User: The target is acyl carrier protein from Catenibacillus scindens: MEFEKLKKIIADTLNTDGEAITMDTHLINDLGADSLDLLQISMAVEREFDIEIPEDQMDALCQVRGAVDYIRHIAGK

The starting nanobody is: QVQLVESGGGLVQVGGSLRLSCVVSGSVSSIFILGWYRQAPGKRREMVADIFGYSITNYAGSVKGRFTISRDNAKKTSYLQMNNVKPEDTGVYYCRLVNYNDYWGQGTQVTVSS

Modelled complex:
Amino acid sequence: MEFEKLKKIIADTLNTDGEAITMDTHLINDLGADSLDLLQISMAVEREFDIEIPEDQMDALCQVRGAVDYIRHIAGK
Amino acid sequence: QVQLVESGGGLVQVGGSLRLSCVVSGSVSSIFILGWYRQAPGKRREMVADIFGYSITNYAGSVKGRFTISRDNAKKTSYLQMNNVKPEDTGVYYCRLVNYNDYWGQGTQVTVSS
């Protein structure tokens, strides 16, 4: 569930086919995301999951697994 | 309110170095891009560098390898280290913070003299 929602956010923001996105995808290295893309993805994640992402987690959003793991951690509270 | 105050501008000789600072005051979210833009007379304002998080940086091709953007871990200050400056680096340098809103500083003049 978290992964599928995140995949859609990334695909919509980057205007790309979400079917190629996996847990091992890197947003910059694999998908070419720039700073604005990452900002928009981060804001969409905050809205979708009703969370506030701490400053020290921003770099983790670059990798899908890192983002999914963080989102699942918050949900486990 | 969020305010951005640039400092460190001035006159610098070709090949020299200059460090710009941007102090962010007010309350900001933890998600933002902090960047530097510049505008020469008669030209469009252009991106110089930006940073997302602590290490995700982007540079204009014309400054790559010469300029370095950084930020203080306490999130109060961004720096633009300008090395090996060229005449085309002359312009007004603006600090920009982008989150749910778009904030600009007042600008600081950099003039590269030969």

All structures and binding outcomes here are computed predictions, not measurements.

Numbering each chain sequentially, what does the binder substitution p.Phe52Arg do?

Expert: Phe52, in CDR2, rests against target Leu38, Leu39 and Met58. Arginine is predicted to weaken binding greatly. No reliable pose emerges, probably because a charge suits this hydrophobic patch poorly.

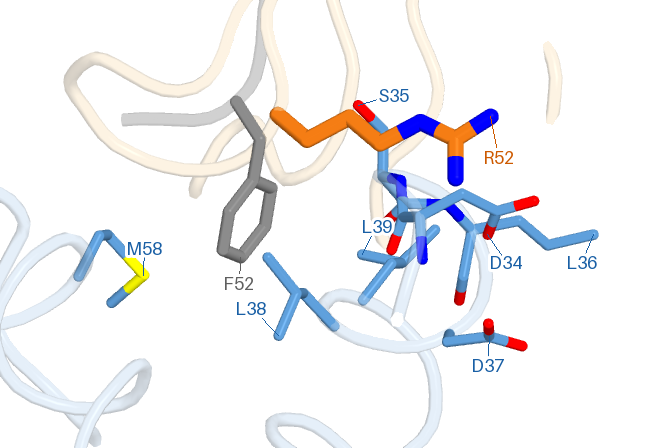
p.Phe52Arg overlaid on the earlier pose near target Leu38, Leu39 and Met58, with the old side chain gray, the new orange and the target blue. Throughout, dashed lines are the polar contacts of just the one model drawn; the text goes by what most predictions agree on, which may be fewer bonds.

User: What about p.Tyr54Lys?

Expert: Tyr54, in CDR2, touches target Glu55 and makes a backbone hydrogen bond to Asp59. Predicted binding stays about the same. Lysine keeps that bond, which needs no particular side chain, while binder Asn73 takes over contact with Glu55.

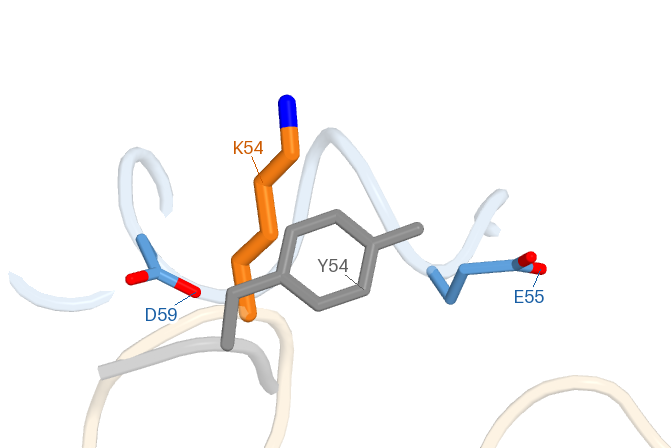
p.Tyr54Lys beside target Glu55 and Asp59.

User: And p.Ile56Phe?

Expert: Ile56, in CDR2, contacts target Leu38, Asp59 and Cys62. The modelled interaction is about as strong. Phenylalanine meets target Ile28 and Leu38, and new packing may offset losses such as binder Arg71's salt bridge to target Glu55.

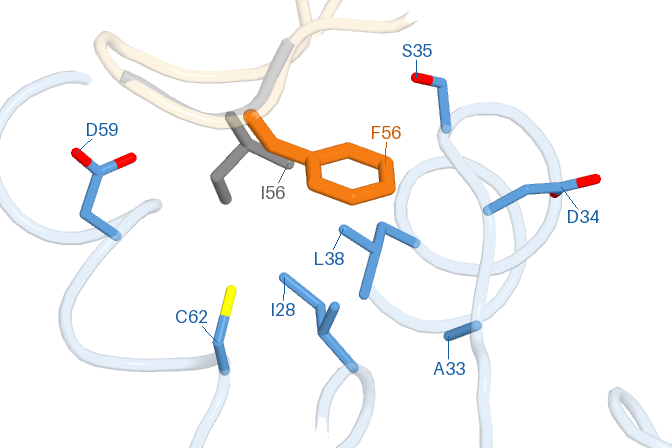
p.Ile56Phe among target Ile28, Leu38, Asp59 and Cys62.

User: How does p.Asn101Gly fare?

Expert: Asn101, in CDR3, has no lasting contact with the target. This design is predicted to bind more tightly and becomes the baseline. Glycine makes no lasting contact either, so the contacts leave the gain unexplained.

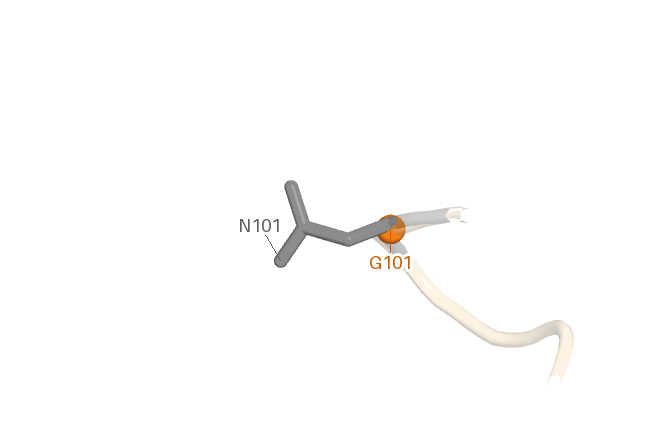
p.Asn101Gly, with no target residue near enough to show.

User: What happens with p.Ile33Glu?

Expert: Ile33, in CDR1, lies against target Ser35 and Leu39. The design is expected to be a much weaker binder. It has no dependable pose, plausibly because burying a carboxylate beside leucine is costly.

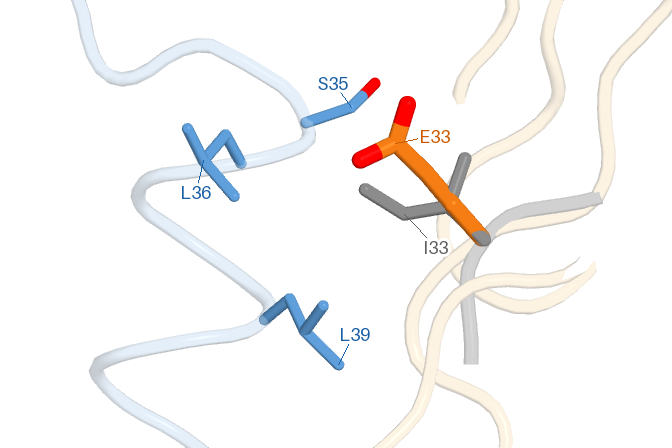
p.Ile33Glu overlaid on the earlier pose near target Ser35, Leu36 and Leu39.

User: And p.Gly53Asn?

Expert: Gly53, in CDR2, only grazes target Met58 and Asp59. The modelled interaction gets far weaker. The binder cannot be placed with confidence, perhaps because this spot leaves little room for a side chain.

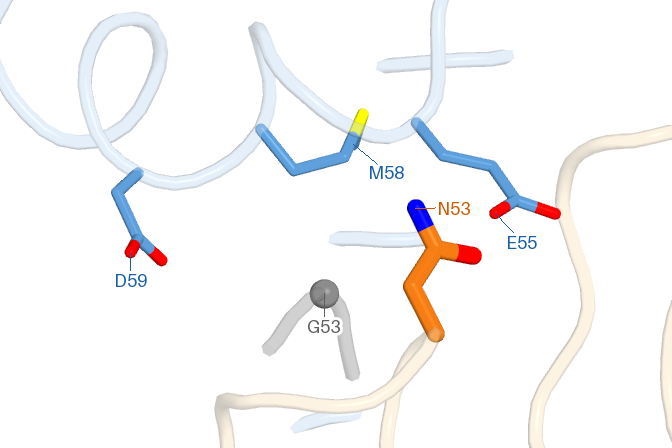
p.Gly53Asn near target Glu55, Met58 and Asp59.

User: What does p.Ile31Arg do?

Expert: Ile31, in CDR1, sits against target Ser42, Met43, Glu46 and Met58. Arginine is predicted to weaken binding sharply. No convincing complex forms; despite the nearby glutamate, a long, charged side chain seems to fit badly by the methionines.

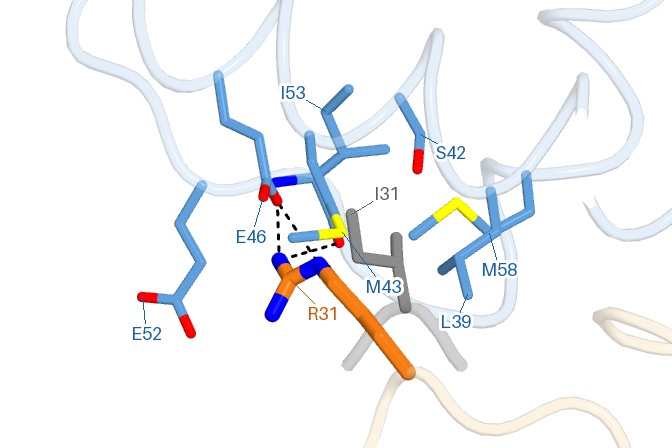
p.Ile31Arg among target Ser42, Met43, Glu46 and Met58.

User: How about p.Ser30Thr?

Expert: Ser30, in CDR1, touches target Pro54 and Glu55. Threonine is predicted to strengthen binding and joins Gly101 in the baseline. It keeps only the Glu55 contact, while binder Phe32 gains target Met43 and binder Asn58 loses a hydrogen bond to target Ser35. The branched side chain may settle the loop differently.

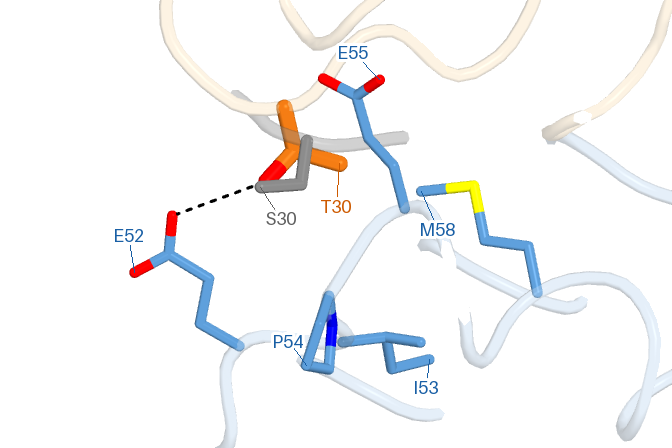
p.Ser30Thr near target Glu52, Pro54 and Glu55.

User: And p.Asp50Glu?

Expert: Asp50, in CDR2, hydrogen-bonds to target Ser35. This design is predicted to bind more weakly. Glutamate keeps the bond and binder Ile56 gains packing, but binder Ile33 loses target Leu36, and binder Lys76 its salt bridge to target Glu55. The extra length may nudge the partners out of position.

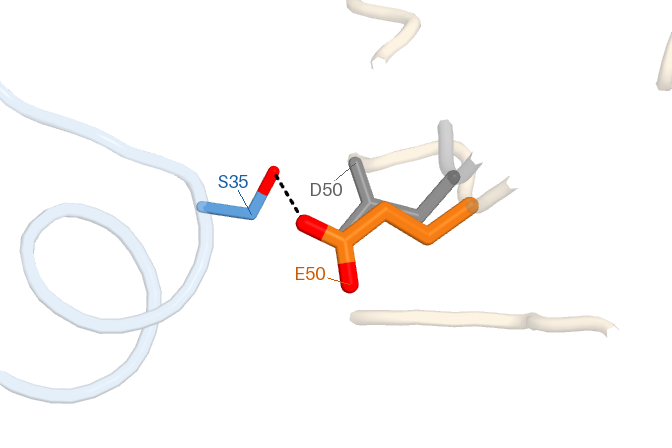
p.Asp50Glu beside target Ser35.

User: What comes of p.Tyr54Gln?

Expert: Tyr54 now leans on target Glu55 and Asp56. Predicted binding hardly changes. Glutamine touches Glu55 and makes a backbone hydrogen bond to target Asp59, perhaps balancing the loss of binder Lys76's salt bridge.

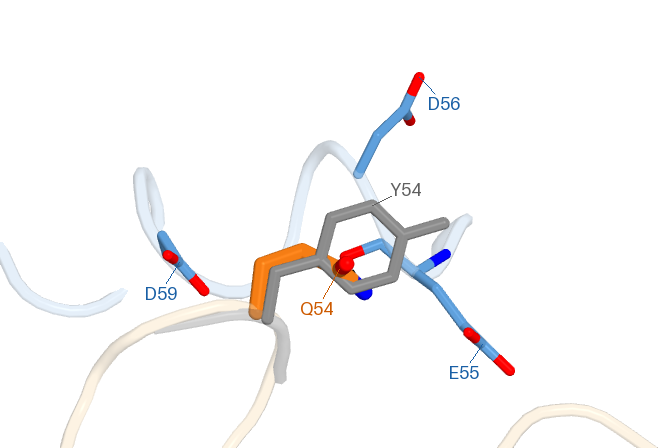
p.Tyr54Gln beside target Glu55, Asp56 and Asp59.

User: What about p.Phe52Leu?

Expert: In the baseline, Phe52 contacts target Leu38 and Met58. The modelled interaction gets much weaker. Leucine reaches only Leu38; binder Phe32 also loses target Ser42, and binder Lys76 its salt bridge. Hydrophobicity alone seems insufficient without the ring's size and shape.

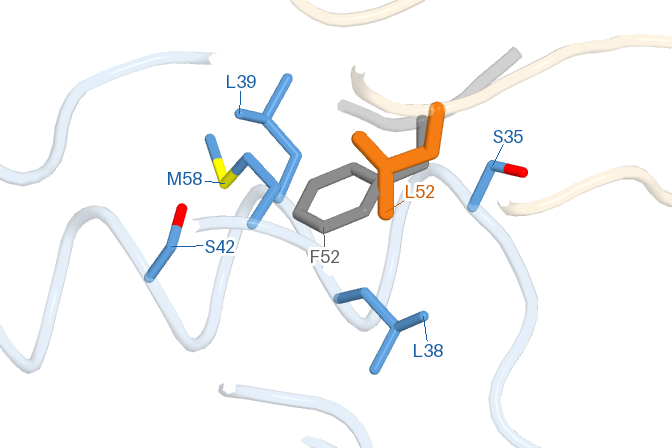
p.Phe52Leu near target Leu38, Leu39 and Met58.

User: And p.Phe32Lys?

Expert: Phe32, in CDR1, lies against target Leu39, Ser42, Met43 and Met58. The design is expected to be a stronger binder and becomes the baseline. Lysine retains the leucine and methionine contacts, hydrogen-bonds to Ser42 and forms a salt bridge with target Glu46. Its carbon chain probably stands in for the ring while its charged tip finds polar partners.

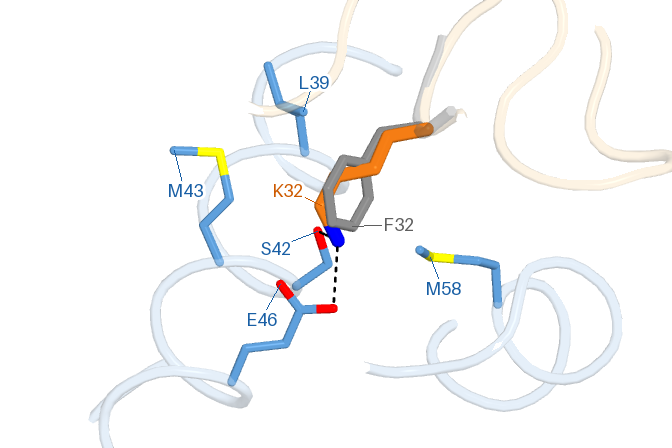
p.Phe32Lys among target Leu39, Ser42, Met43, Glu46 and Met58.

User: How does p.Ile31Asn fare?

Expert: Ile31 now touches target Glu55 and makes a backbone hydrogen bond to it. Asparagine is predicted to weaken binding greatly. It contacts target Met58 and hydrogen-bonds to Ser42 and Glu46, while binder Lys32 gains a salt bridge to target Glu55 but loses Leu39 and Ser42. Asparagine appears to displace lysine from a favorable site.

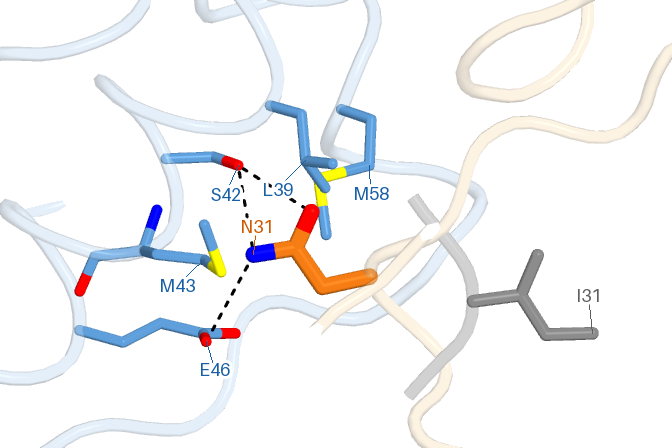
p.Ile31Asn near target Ser42, Glu46 and Met58, with the old binder overlaid on the new pose.

User: What does p.Asp50Met do?

Expert: Asp50 still hydrogen-bonds to target Ser35. This design is predicted to bind far more weakly. Methionine rests against target Ser35 and Leu36 without that bond. Added packing nearby does not compensate, suggesting a need for a short, polar side chain.

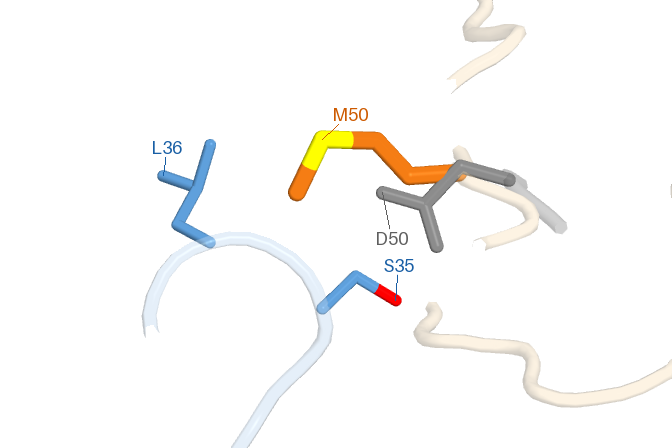
p.Asp50Met beside target Ser35 and Leu36.

User: What about p.Gly53Asn on this baseline?

Expert: Gly53 lightly brushes target Glu55, Met58 and Asp59. The modelled interaction again gets much weaker. Asparagine touches Met58 and hydrogen-bonds to Asp59, but binder Thr30 and Ile31 trade their bonds to target Glu52 and Glu55 for other contacts. Making room for it probably disturbs how CDR1 sits.

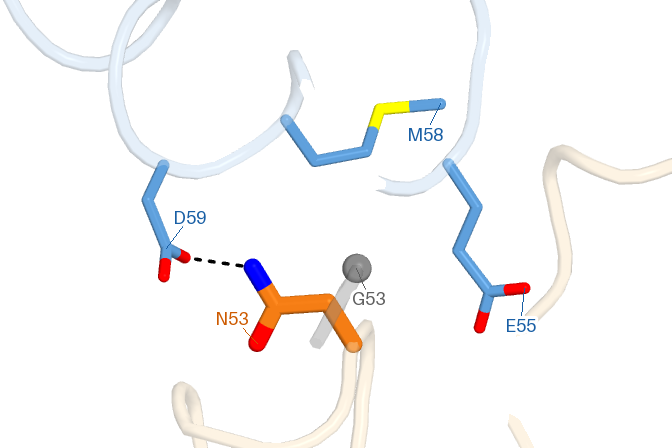
p.Gly53Asn beside target Glu55, Met58 and Asp59.

User: And p.Ile56Val?

Expert: Ile56 now contacts target Asp59 and Cys62. Predicted binding is essentially unchanged. Valine preserves both contacts, so the extra carbon seems dispensable.

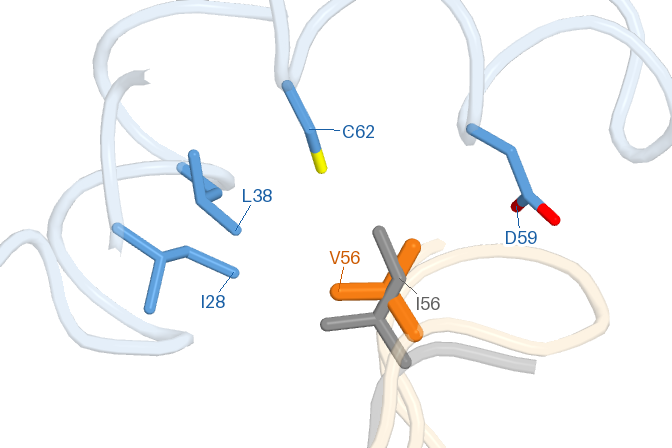
p.Ile56Val near target Asp59 and Cys62.

User: What happens with p.Tyr54Leu?

Expert: Tyr54 touches target Glu55 and Asp56, with a backbone hydrogen bond to Asp59. The design is expected to bind about equally well. Leucine keeps the packing, though that bond and some others, including binder Lys76's salt bridge, disappear. The ring appears unnecessary.

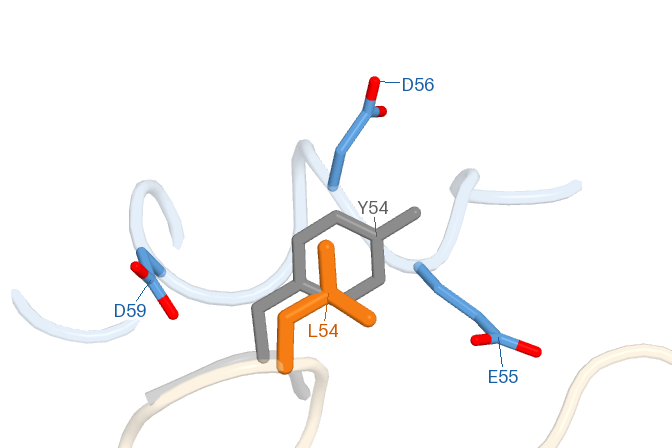
p.Tyr54Leu beside target Glu55, Asp56 and Asp59.

User: How about p.Ser55Asn?

Expert: Ser55, in CDR2, hydrogen-bonds to target Asp59 through both backbone and side chain. The modelled interaction holds steady. Asparagine makes the same bonds, which likely explains the tie.

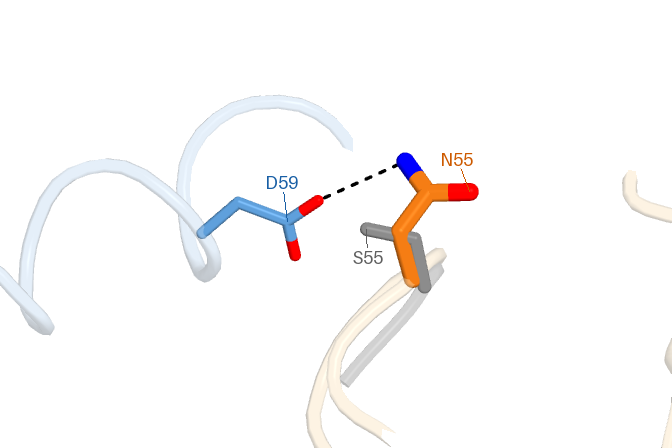
p.Ser55Asn beside target Asp59.

User: And p.Ile56Asn?

Expert: Ile56 still rests against target Asp59 and Cys62. Binding is predicted to remain similar. Asparagine touches target Ile28 and hydrogen-bonds to Asp59, while binder Asn58 bonds to target Ser35. Polar contacts can apparently replace packing here.

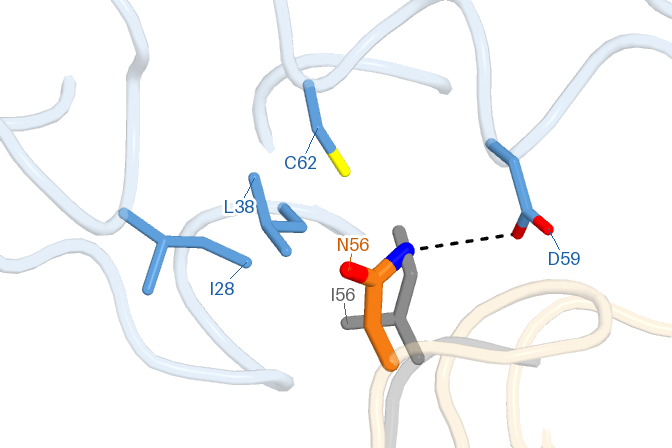
p.Ile56Asn among target Ile28, Leu38, Asp59 and Cys62.

User: Which design is best overall, and what does this target want?

Expert: The best is p.Ser30Thr + p.Phe32Lys + p.Asn101Gly. It is predicted to bind far more tightly than the starting nanobody, though confidence in its modelled interface is moderate.

Its sequence is: QVQLVESGGGLVQVGGSLRLSCVVSGSVSTIKILGWYRQAPGKRREMVADIFGYSITNYAGSVKGRFTISRDNAKKTSYLQMNNVKPEDTGVYYCRLVNYGDYWGQGTQVTVSS

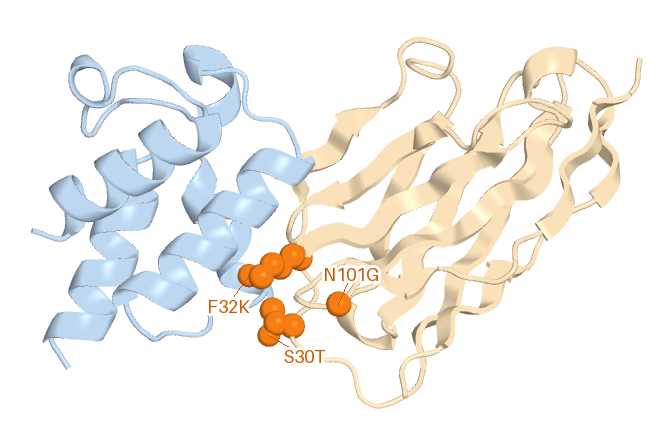
The final complex, with the target pale blue, the binder pale orange and p.Ser30Thr + p.Phe32Lys + p.Asn101Gly as orange spheres.

The predictions favor a binder that covers the target's helical hydrophobic patch and pairs with the polar groups around it. Binder Phe52 supplies an aromatic ring against target Leu38 and Met58, and binder Ile33 a nonpolar side chain against target Leu36 and Leu39. Binder Lys32 serves both roles, crossing the patch to reach target Ser42 and Glu46.

Around these, the predictions favor short Asp50 on the binder for its bond to target Ser35, Thr30 and Ile31 beside target Glu55, and glycine at position 53. They also favor binder Gly101, for no evident reason. Binder positions 54, 55 and 56, near target Asp59, tolerate every substitution tried without a clear gain.

They disfavor arginine at binder position 31 or 52, glutamate at 33, leucine at 52, longer side chains at 50, and asparagine at 31 or 53. Although the target is acidic, added positive charge or a new hydrogen bond seems to help only when the surrounding fit survives.